Interviewer: How does a small helical binder grip a patch where greasy side chains sit among charged groups and exposed backbone? Any polar group it covers gives up water and needs a new partner. That is the problem on this YbjN domain-containing protein from Corynebacterium.

The target: MATDPHPVTIERIAGIIADSELLDAAAAPDSSTDTASSIKLSFPDGEVVFALQGASLICDALWAGRIPSEQAATVLAVVNEWNLTNVRPTLRFFELEDAVLRCAASRRNALPDALNDEQLRHVVLGSLHAATQAFAGLAQAFPQAVTWQDDATTITIDAASVTEPTTAREDA

The starting binder: MTDAEYFIELIKSLWEDGQKEGAKEQVEALEEDYEELKENNPGYQASSVDEQLAEIERVYEELQQ

Predicted complex (target, then binder):
């Protein structure tokens, strides 16, 4: 009973991230996350969002690098090589209207109805490790796009609500 | 720890806690991603990915003993 698995919530994910060795300082989540459907982590080299969607935990990572669209053939080659050599996350890129390419890494984790803390930690930390490896690979391939300091000495965590904390359905 | 190592620890923990359907679903989801990778990339040659998947499947089979 006391050690039984519990449903996955953004609050539990935030707690795992706050306790992890990936953070130098205690990240200060500013608001309660008990009703949130996503949480965003901001690293110097990108942003990682965990979102609960149905029976899945989505880990969607957006690399901070901005690549001129003239390099699209090179970006495609790098993305394809990653996807050929890594089952997950899956890399993709897209063009912004100002002729800038951005890269993202996506991973879906199918979840049981409930996980204990150790099991959830493996899902969350595995997802974060994979995302940061993808960021590192992109930085190595596109060093000209690296405009930040990557000393992981400060990491910010924001709980992101979908739209509002109120429930749309009538539950009593 | 690598992503594969985290995954192996997850399926072991699920199995040990009696969540055997959860462990099965995790392995099946990864196998589906692997098959999609192969189908979408006719020149696929990532032996390290093949070896990681084989190791995961071996661990899962041993859990079922």
């Amino acid at each position: 009973m006391a050690t039984d698995p519990h449903p996955v919530t953004i609050e539990r994910i935030a707690g795992i991230i706050a306790d992890s060795e990936l953070l130098d300082a205690a990240a200060a989540p500013d608001s309660s996350t008990d009703t949130a459907s996503s949480i965003k982590l901001s690293f110097p080299d990108g942003e990682v969002v965990f979102a609960l969607q149905g029976a899945s935990l989505i880990c969607d990572a957006l690399w901070a690098g901005r690549i001129p669209s003239e390099q699209a053939a090179t970006v495609l080659a790098v993305v394809n090589e990653w996807n050929l050599t890594n089952v997950r996350p899956t890399l993709r890129f897209f063009e912004l209207e100002d002729a800038v390419l951005r890269c993202a890494a996506s991973r879906r984790n199918a979840l049981p109805d409930a996980l204990n803390d150790e099991q959830l930690r493996h899902v969350v930390l595995g997802s974060l490790h994979a995302a940061t490896q993808a960021f590192a690979g992109l930085a190595q391939a596109f060093p000209q796009a690296v405009t930040w300091q990557d000393d992981a000495t400060t990491i910010t965590i924001d709980a992101a609500s979908v739209t509002e904390p109120t429930t749309a359905r009538e539950d009593a | 720890m690598t992503d594969a190592e985290y995954f192996i620890e997850l399926i072991k923990s699920l199995w040990e806690d009696g969540q055997k359907e959860g462990a099965k679903e995790q392995v099946e989801a990864l196998e589906e991603d692997y098959e999609e990778l192969k189908e979408n990339n006719p020149g696929y040659q990532a032996s390290s990915v093949d070896e990681q998947l084989a190791e995961i499947e071996r661990v899962y089979e041993e859990l079922q003993q």

Designer: Every structure and binding effect here is computed, not measured.

Interviewer: Start with L37R, in the binder's second helix. Is the predicted binder stronger or weaker?

Designer: Much stronger. Leu37 only rests against target Leu84. Arg37 hydrogen-bonds to the backbone of target Asn83, Asn86 and Val87, and to Thr90. Its guanidinium group offers several donors, which probably suits this cluster of acceptors. This becomes the working design.

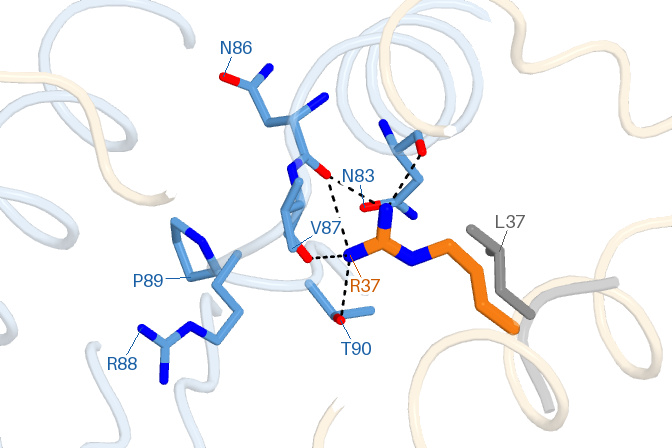
L37R near target Asn83, Asn86, Val87 and Thr90, with the old side chain gray, the new one orange and the target blue. Only one of the repeated predictions is pictured each time, with dashes for its possible hydrogen bonds; some don't hold up in repeat predictions, and the text doesn't count them.

Interviewer: Is predicted binding better after R37E, or not?

Designer: It's far worse. Glutamate only grazes target Asn83 and Thr90. A carboxylate cannot donate to backbone carbonyls, which likely explains the loss.

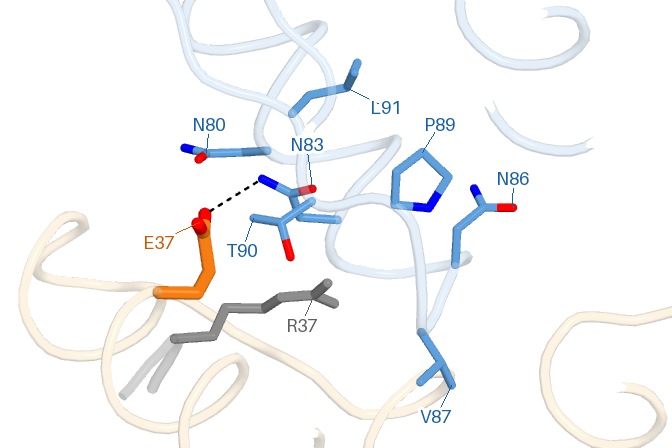
R37E near target Asn83, Asn86, Val87 and Thr90.

Interviewer: Would R37K be a step backward?

Designer: Yes, modelled binding worsens sharply. Lysine still bonds to the target backbone at Asn86 and Val87, but loses Asn83 and Thr90. Positive charge alone seems insufficient, so Arg37 stays.

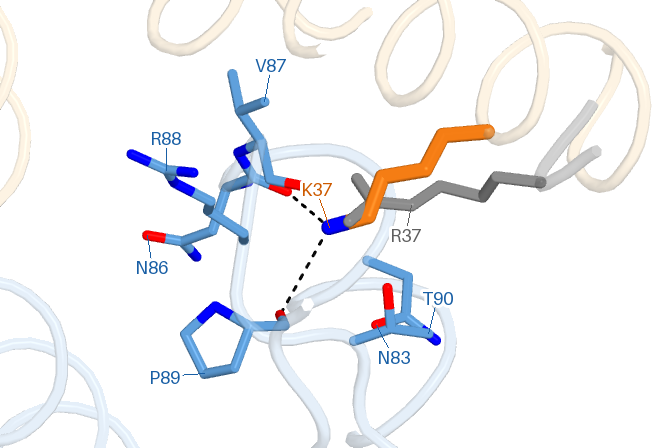
R37K near target Asn83, Asn86, Val87 and Thr90.

Interviewer: Label D17N, in the first helix: gain, loss or neutral?

Designer: A predicted gain. Asp17 hydrogen-bonds to target Asn116 and Gln119, whereas Asn17 bonds to the backbone of target Thr3. The binder's Asp3 also picks up backbone bonds to target Val87 and Arg88, so the benefit may not be local. The working design is now L37R/D17N.

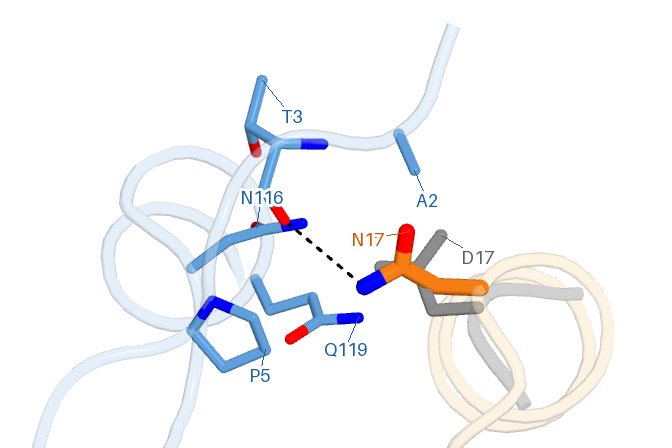
D17N near target Thr3, Asn116 and Gln119.

Interviewer: Would it bind better or worse after E16N, next door?

Designer: Neither; it's expected to be similar. Neither side chain holds a lasting contact with the target. Glu16 stays.

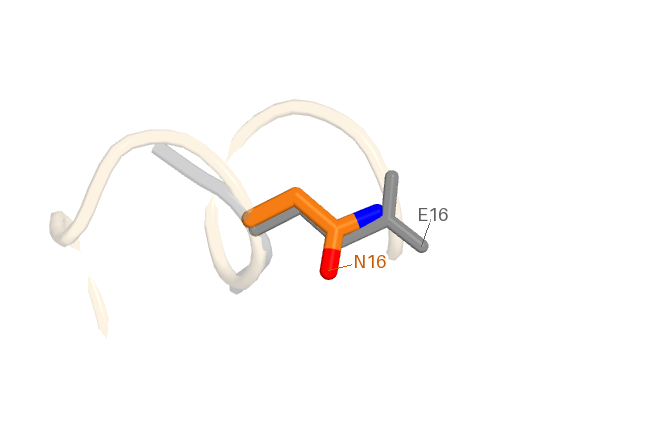
E16N, with no target residue close enough to draw.

Interviewer: Is the D33E version, in the second helix, a better binder than the working design?

Designer: No, it's predicted to be much poorer. Asp33 forms a salt bridge with target Arg107, while Glu33 lies against Arg88 instead. The charge is the same, so the extra methylene probably misplaces the carboxylate.

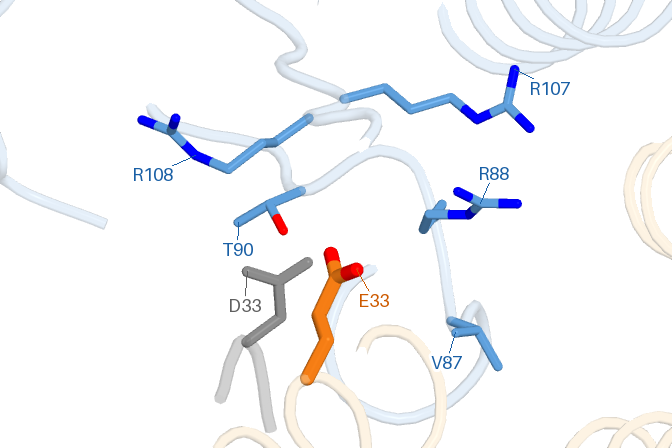
D33E near target Arg88 and Arg107.

Interviewer: Does E9Y, in the first helix, make a stronger binder or a weaker one?

Designer: Neither; the predictions are equivalent. Glutamate and tyrosine both lean on target His122, and the ring finds no new partner. Glu9 remains.

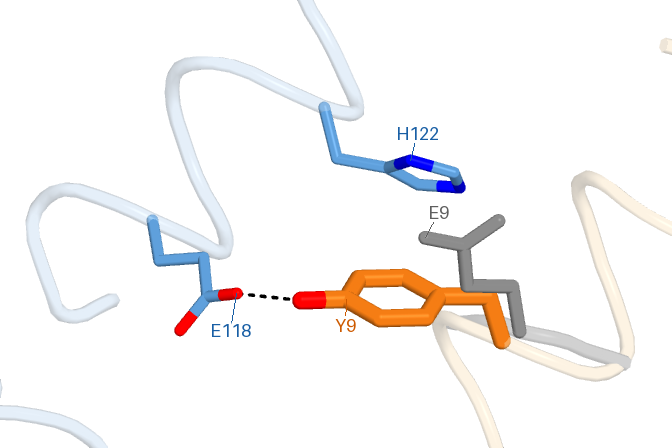
E9Y near target Glu118 and His122.

Interviewer: Does binding improve with Q52Y, in the third helix?

Designer: No, the prediction is far worse. Gln52 sits against target Val87, but tyrosine makes no lasting contact. The rigid ring may be unable to lie where the flexible glutamine does.

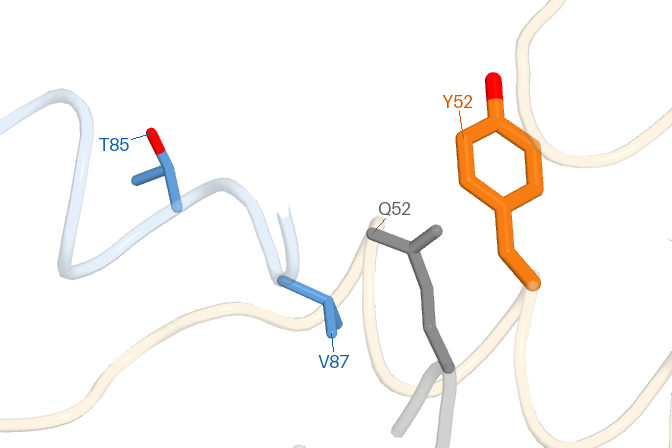
Q52Y near target Thr85 and Val87.

Interviewer: Is Q19N, in the loop after the first helix, a step backward?

Designer: More like standing still, in the model. Gln19 touches target Pro5 and hydrogen-bonds to Gln119 and the Ala114 backbone. The shorter asparagine merely brushes Pro112 and Ala114. Those bonds may be worth little, or a new backbone bond between binder Ser13 and target Gln119 may compensate. Gln19 is kept.

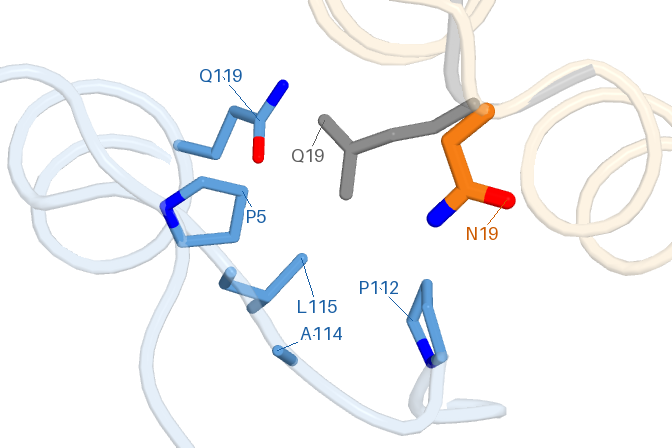
Q19N near target Pro5, Pro112, Ala114 and Gln119.

Interviewer: Gain, loss or neutral for Y6L, in the first helix?

Designer: Neutral, as computed. Tyr6 touches target Arg88, His122, Val123 and Gly126. Leucine keeps His122, including a backbone hydrogen bond, and Gly126, so the ring appears dispensable. The binder's Asp3 also loses its backbone bonds to target Val87 and Arg88 without a net penalty, which cautions against leaning on them to explain other steps. Tyr6 stays.

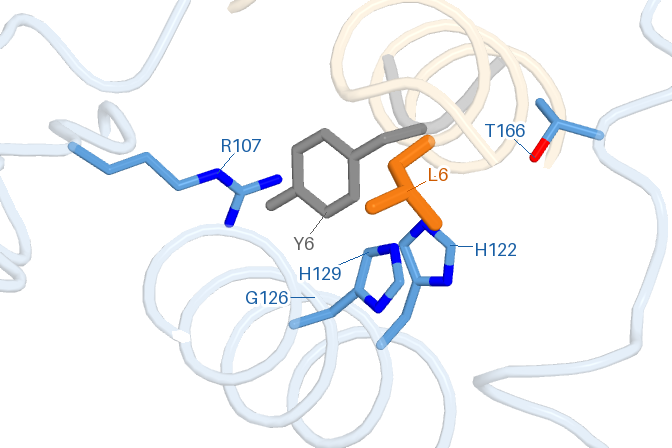
Y6L near target His122, Gly126 and His129.

Interviewer: Better or worse after L14T, further along that helix?

Designer: Much worse, the model suggests. Leu14 nestles against target Pro112, while threonine hardly reaches Pro112 or Gln119. A proline ring suits a nonpolar partner, and threonine is shorter and more polar. It is also a poorer helix former, which may contribute.

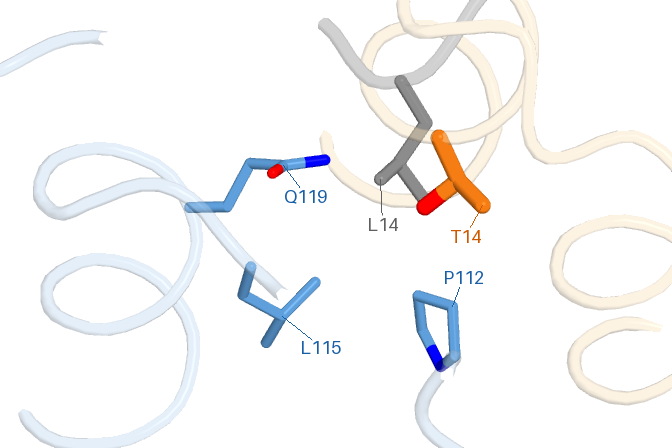
L14T near target Pro112, Leu115 and Gln119.

Interviewer: Does D3T, near the start of that helix, beat the working design?

Designer: No, it's a poorer binder in the prediction. Threonine still touches target Val87 and Arg88 and bonds to the Arg88 backbone. It gives up aspartate's salt bridge to Arg88 and the bond to the Val87 backbone. The missing charge is a plausible cause.

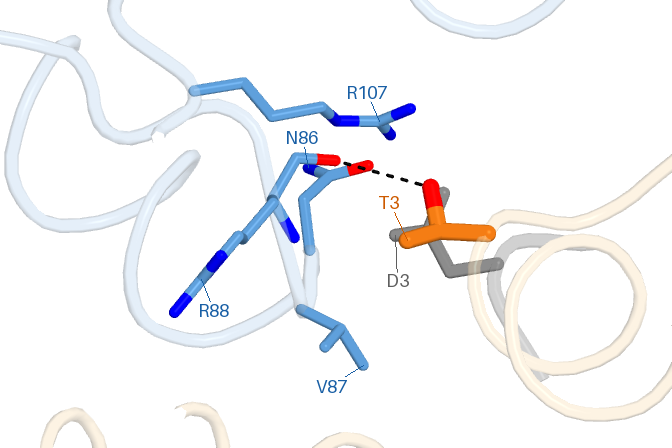
D3T near target Val87, Arg88 and Arg107.

Interviewer: With Asn17 now in the binder, is R37K stronger or weaker?

Designer: Again predicted to be much weaker. This time lysine reaches target Thr90 as well as the Asn86 and Val87 backbone, but still misses Asn83. Arginine's broad, flat head seems to span the site in a way a lone ammonium group cannot.

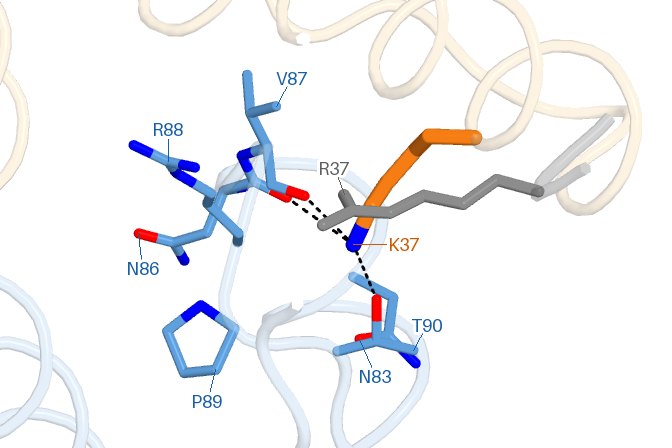
R37K near target Asn83, Asn86, Val87 and Thr90.

Interviewer: Is binding better after G22D, in the second helix, or not?

Designer: It's expected to be worse. Gly22 scarcely meets target Pro112, and aspartate presses against it. That adds contact, but a carboxylate beside a nonpolar ring probably sheds water with nothing in return.

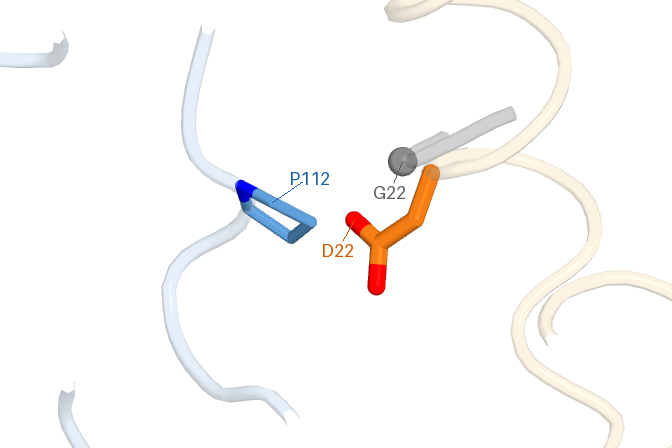
G22D near target Pro112.

Interviewer: Would Q52V set the binder back?

Designer: Yes, predicted binding worsens. Valine loses glutamine's contact with target Val87. Matching one hydrophobic residue with another doesn't help here, perhaps because valine is too short.

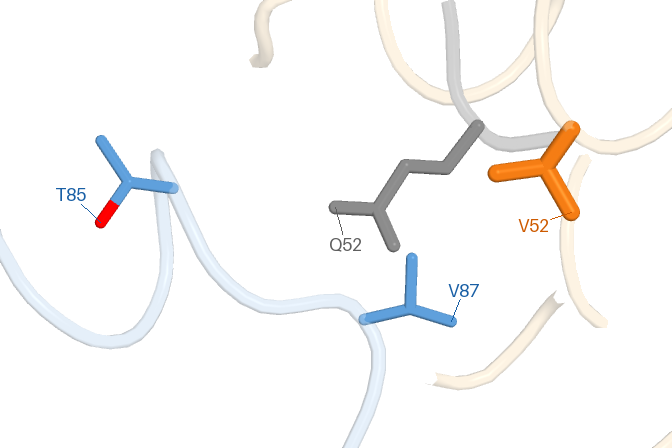
Q52V near target Thr85 and Val87.

Interviewer: How would you label N17T?

Designer: Predicted neutral. Threonine trades the bond to the backbone of target Thr3 for one to Gln119, so the Thr3 bond looks inessential. Asparagine and threonine are both uncharged, which hints that dropping aspartate's charge is what helps. Asn17 stays.

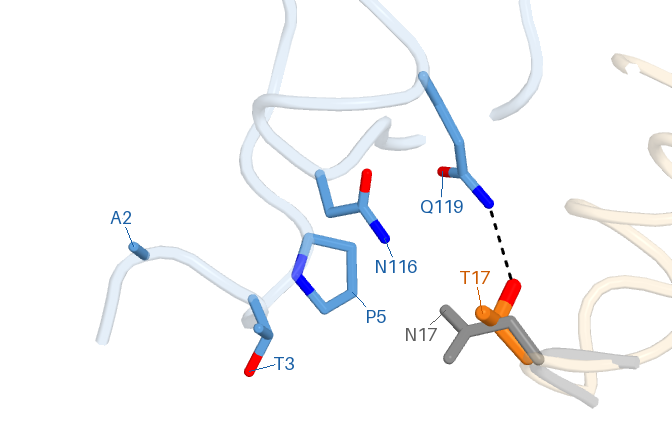
N17T near target Thr3, Asn116 and Gln119.

Interviewer: Would it bind better or worse after Q52H?

Designer: Worse, by the model. Histidine is polar like glutamine, yet it too loses target Val87. Tyrosine, valine and histidine all miss that contact, pointing to glutamine's reach and flexibility, though so modest a contact doesn't explain the differing penalties.

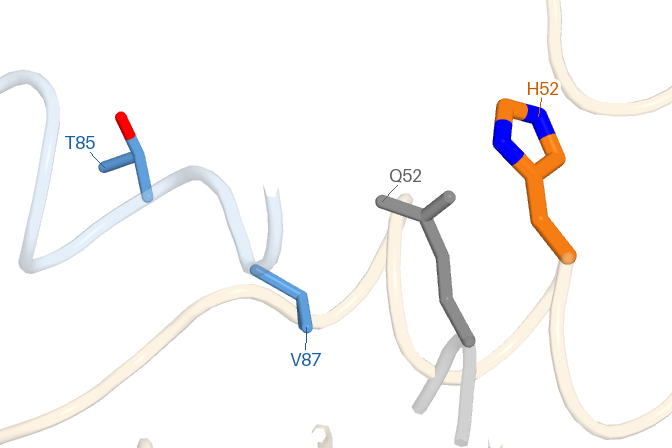
Q52H near target Thr85 and Val87.

Interviewer: Is the Y44F version, in the loop before the third helix, the better binder?

Designer: No, it's predicted to be far poorer. Both rings lie against target Leu84, but only tyrosine hydrogen-bonds to the Asn83 backbone. The substitution removes just the hydroxyl, so that bond probably matters greatly.

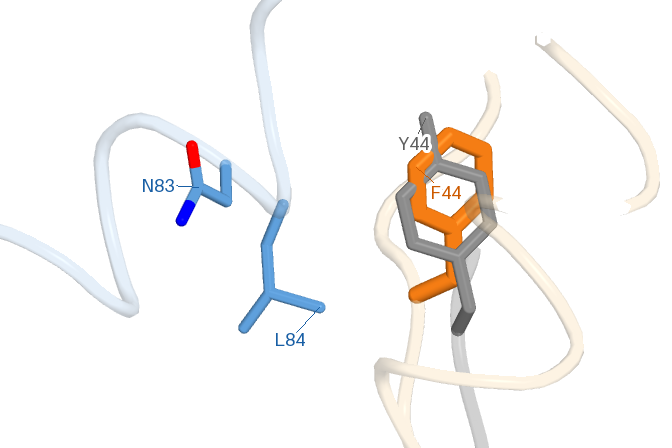
Y44F near target Asn83 and Leu84.

Interviewer: Stronger or weaker with D33S?

Designer: Weaker, as modelled. Serine loses the salt bridge to target Arg107 and finds no replacement. Taken with the glutamate result, this suggests the position needs both aspartate's charge and its length.

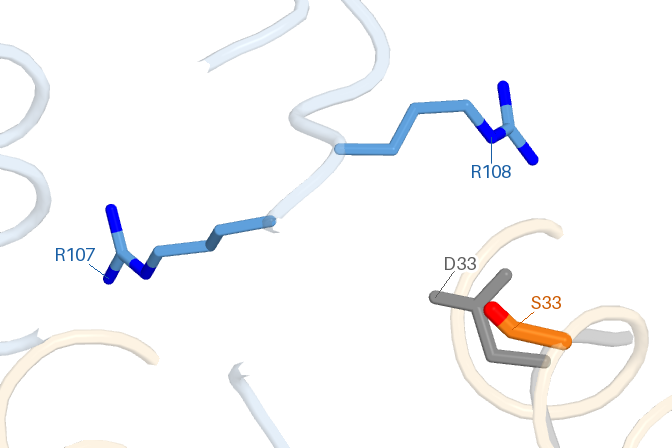
D33S near target Arg107 and Arg108.

Interviewer: Which design comes out best overall?

Designer: L37R/D17N, predicted to bind far better than the start, with a confidently modelled interface.

Its sequence: MTDAEYFIELIKSLWENGQKEGAKEQVEALEEDYEERKENNPGYQASSVDEQLAEIERVYEELQQ

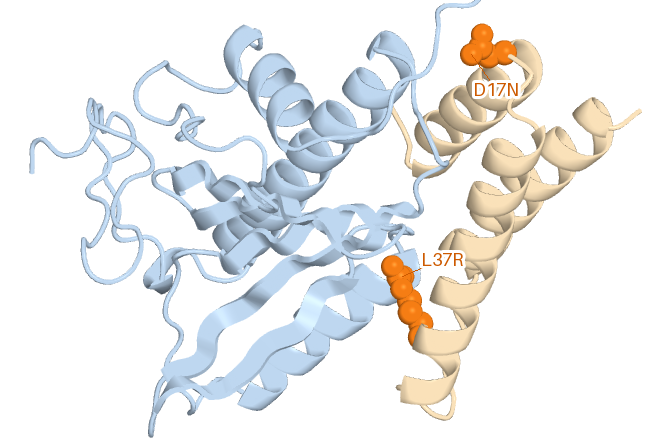
The final complex, with the target pale blue, the binder pale orange and the side chains that differ from the start as orange spheres.

Interviewer: What does this target want from a binder?

Designer: The predictions chiefly favor hydrogen-bond donors aimed at the target backbone from Asn83 to Val87, supplied by binder Arg37 and the hydroxyl of Tyr44. They favor aspartates at binder positions 3 and 33, facing target Arg88 and Arg107, a nonpolar Leu14 against target Pro112, and a flexible Gln52 against target Val87. Binder position 17 does better with a small, uncharged polar residue, while 6, 9, 16 and 19 tolerate the substitutions tried.

They disfavor an acid at binder position 22 or 37, a short polar residue at 14, and rings or valine at 52. They also warn against near matches at the key polar contacts: lysine for Arg37, glutamate for Asp33 and phenylalanine for Tyr44 all bring large predicted losses.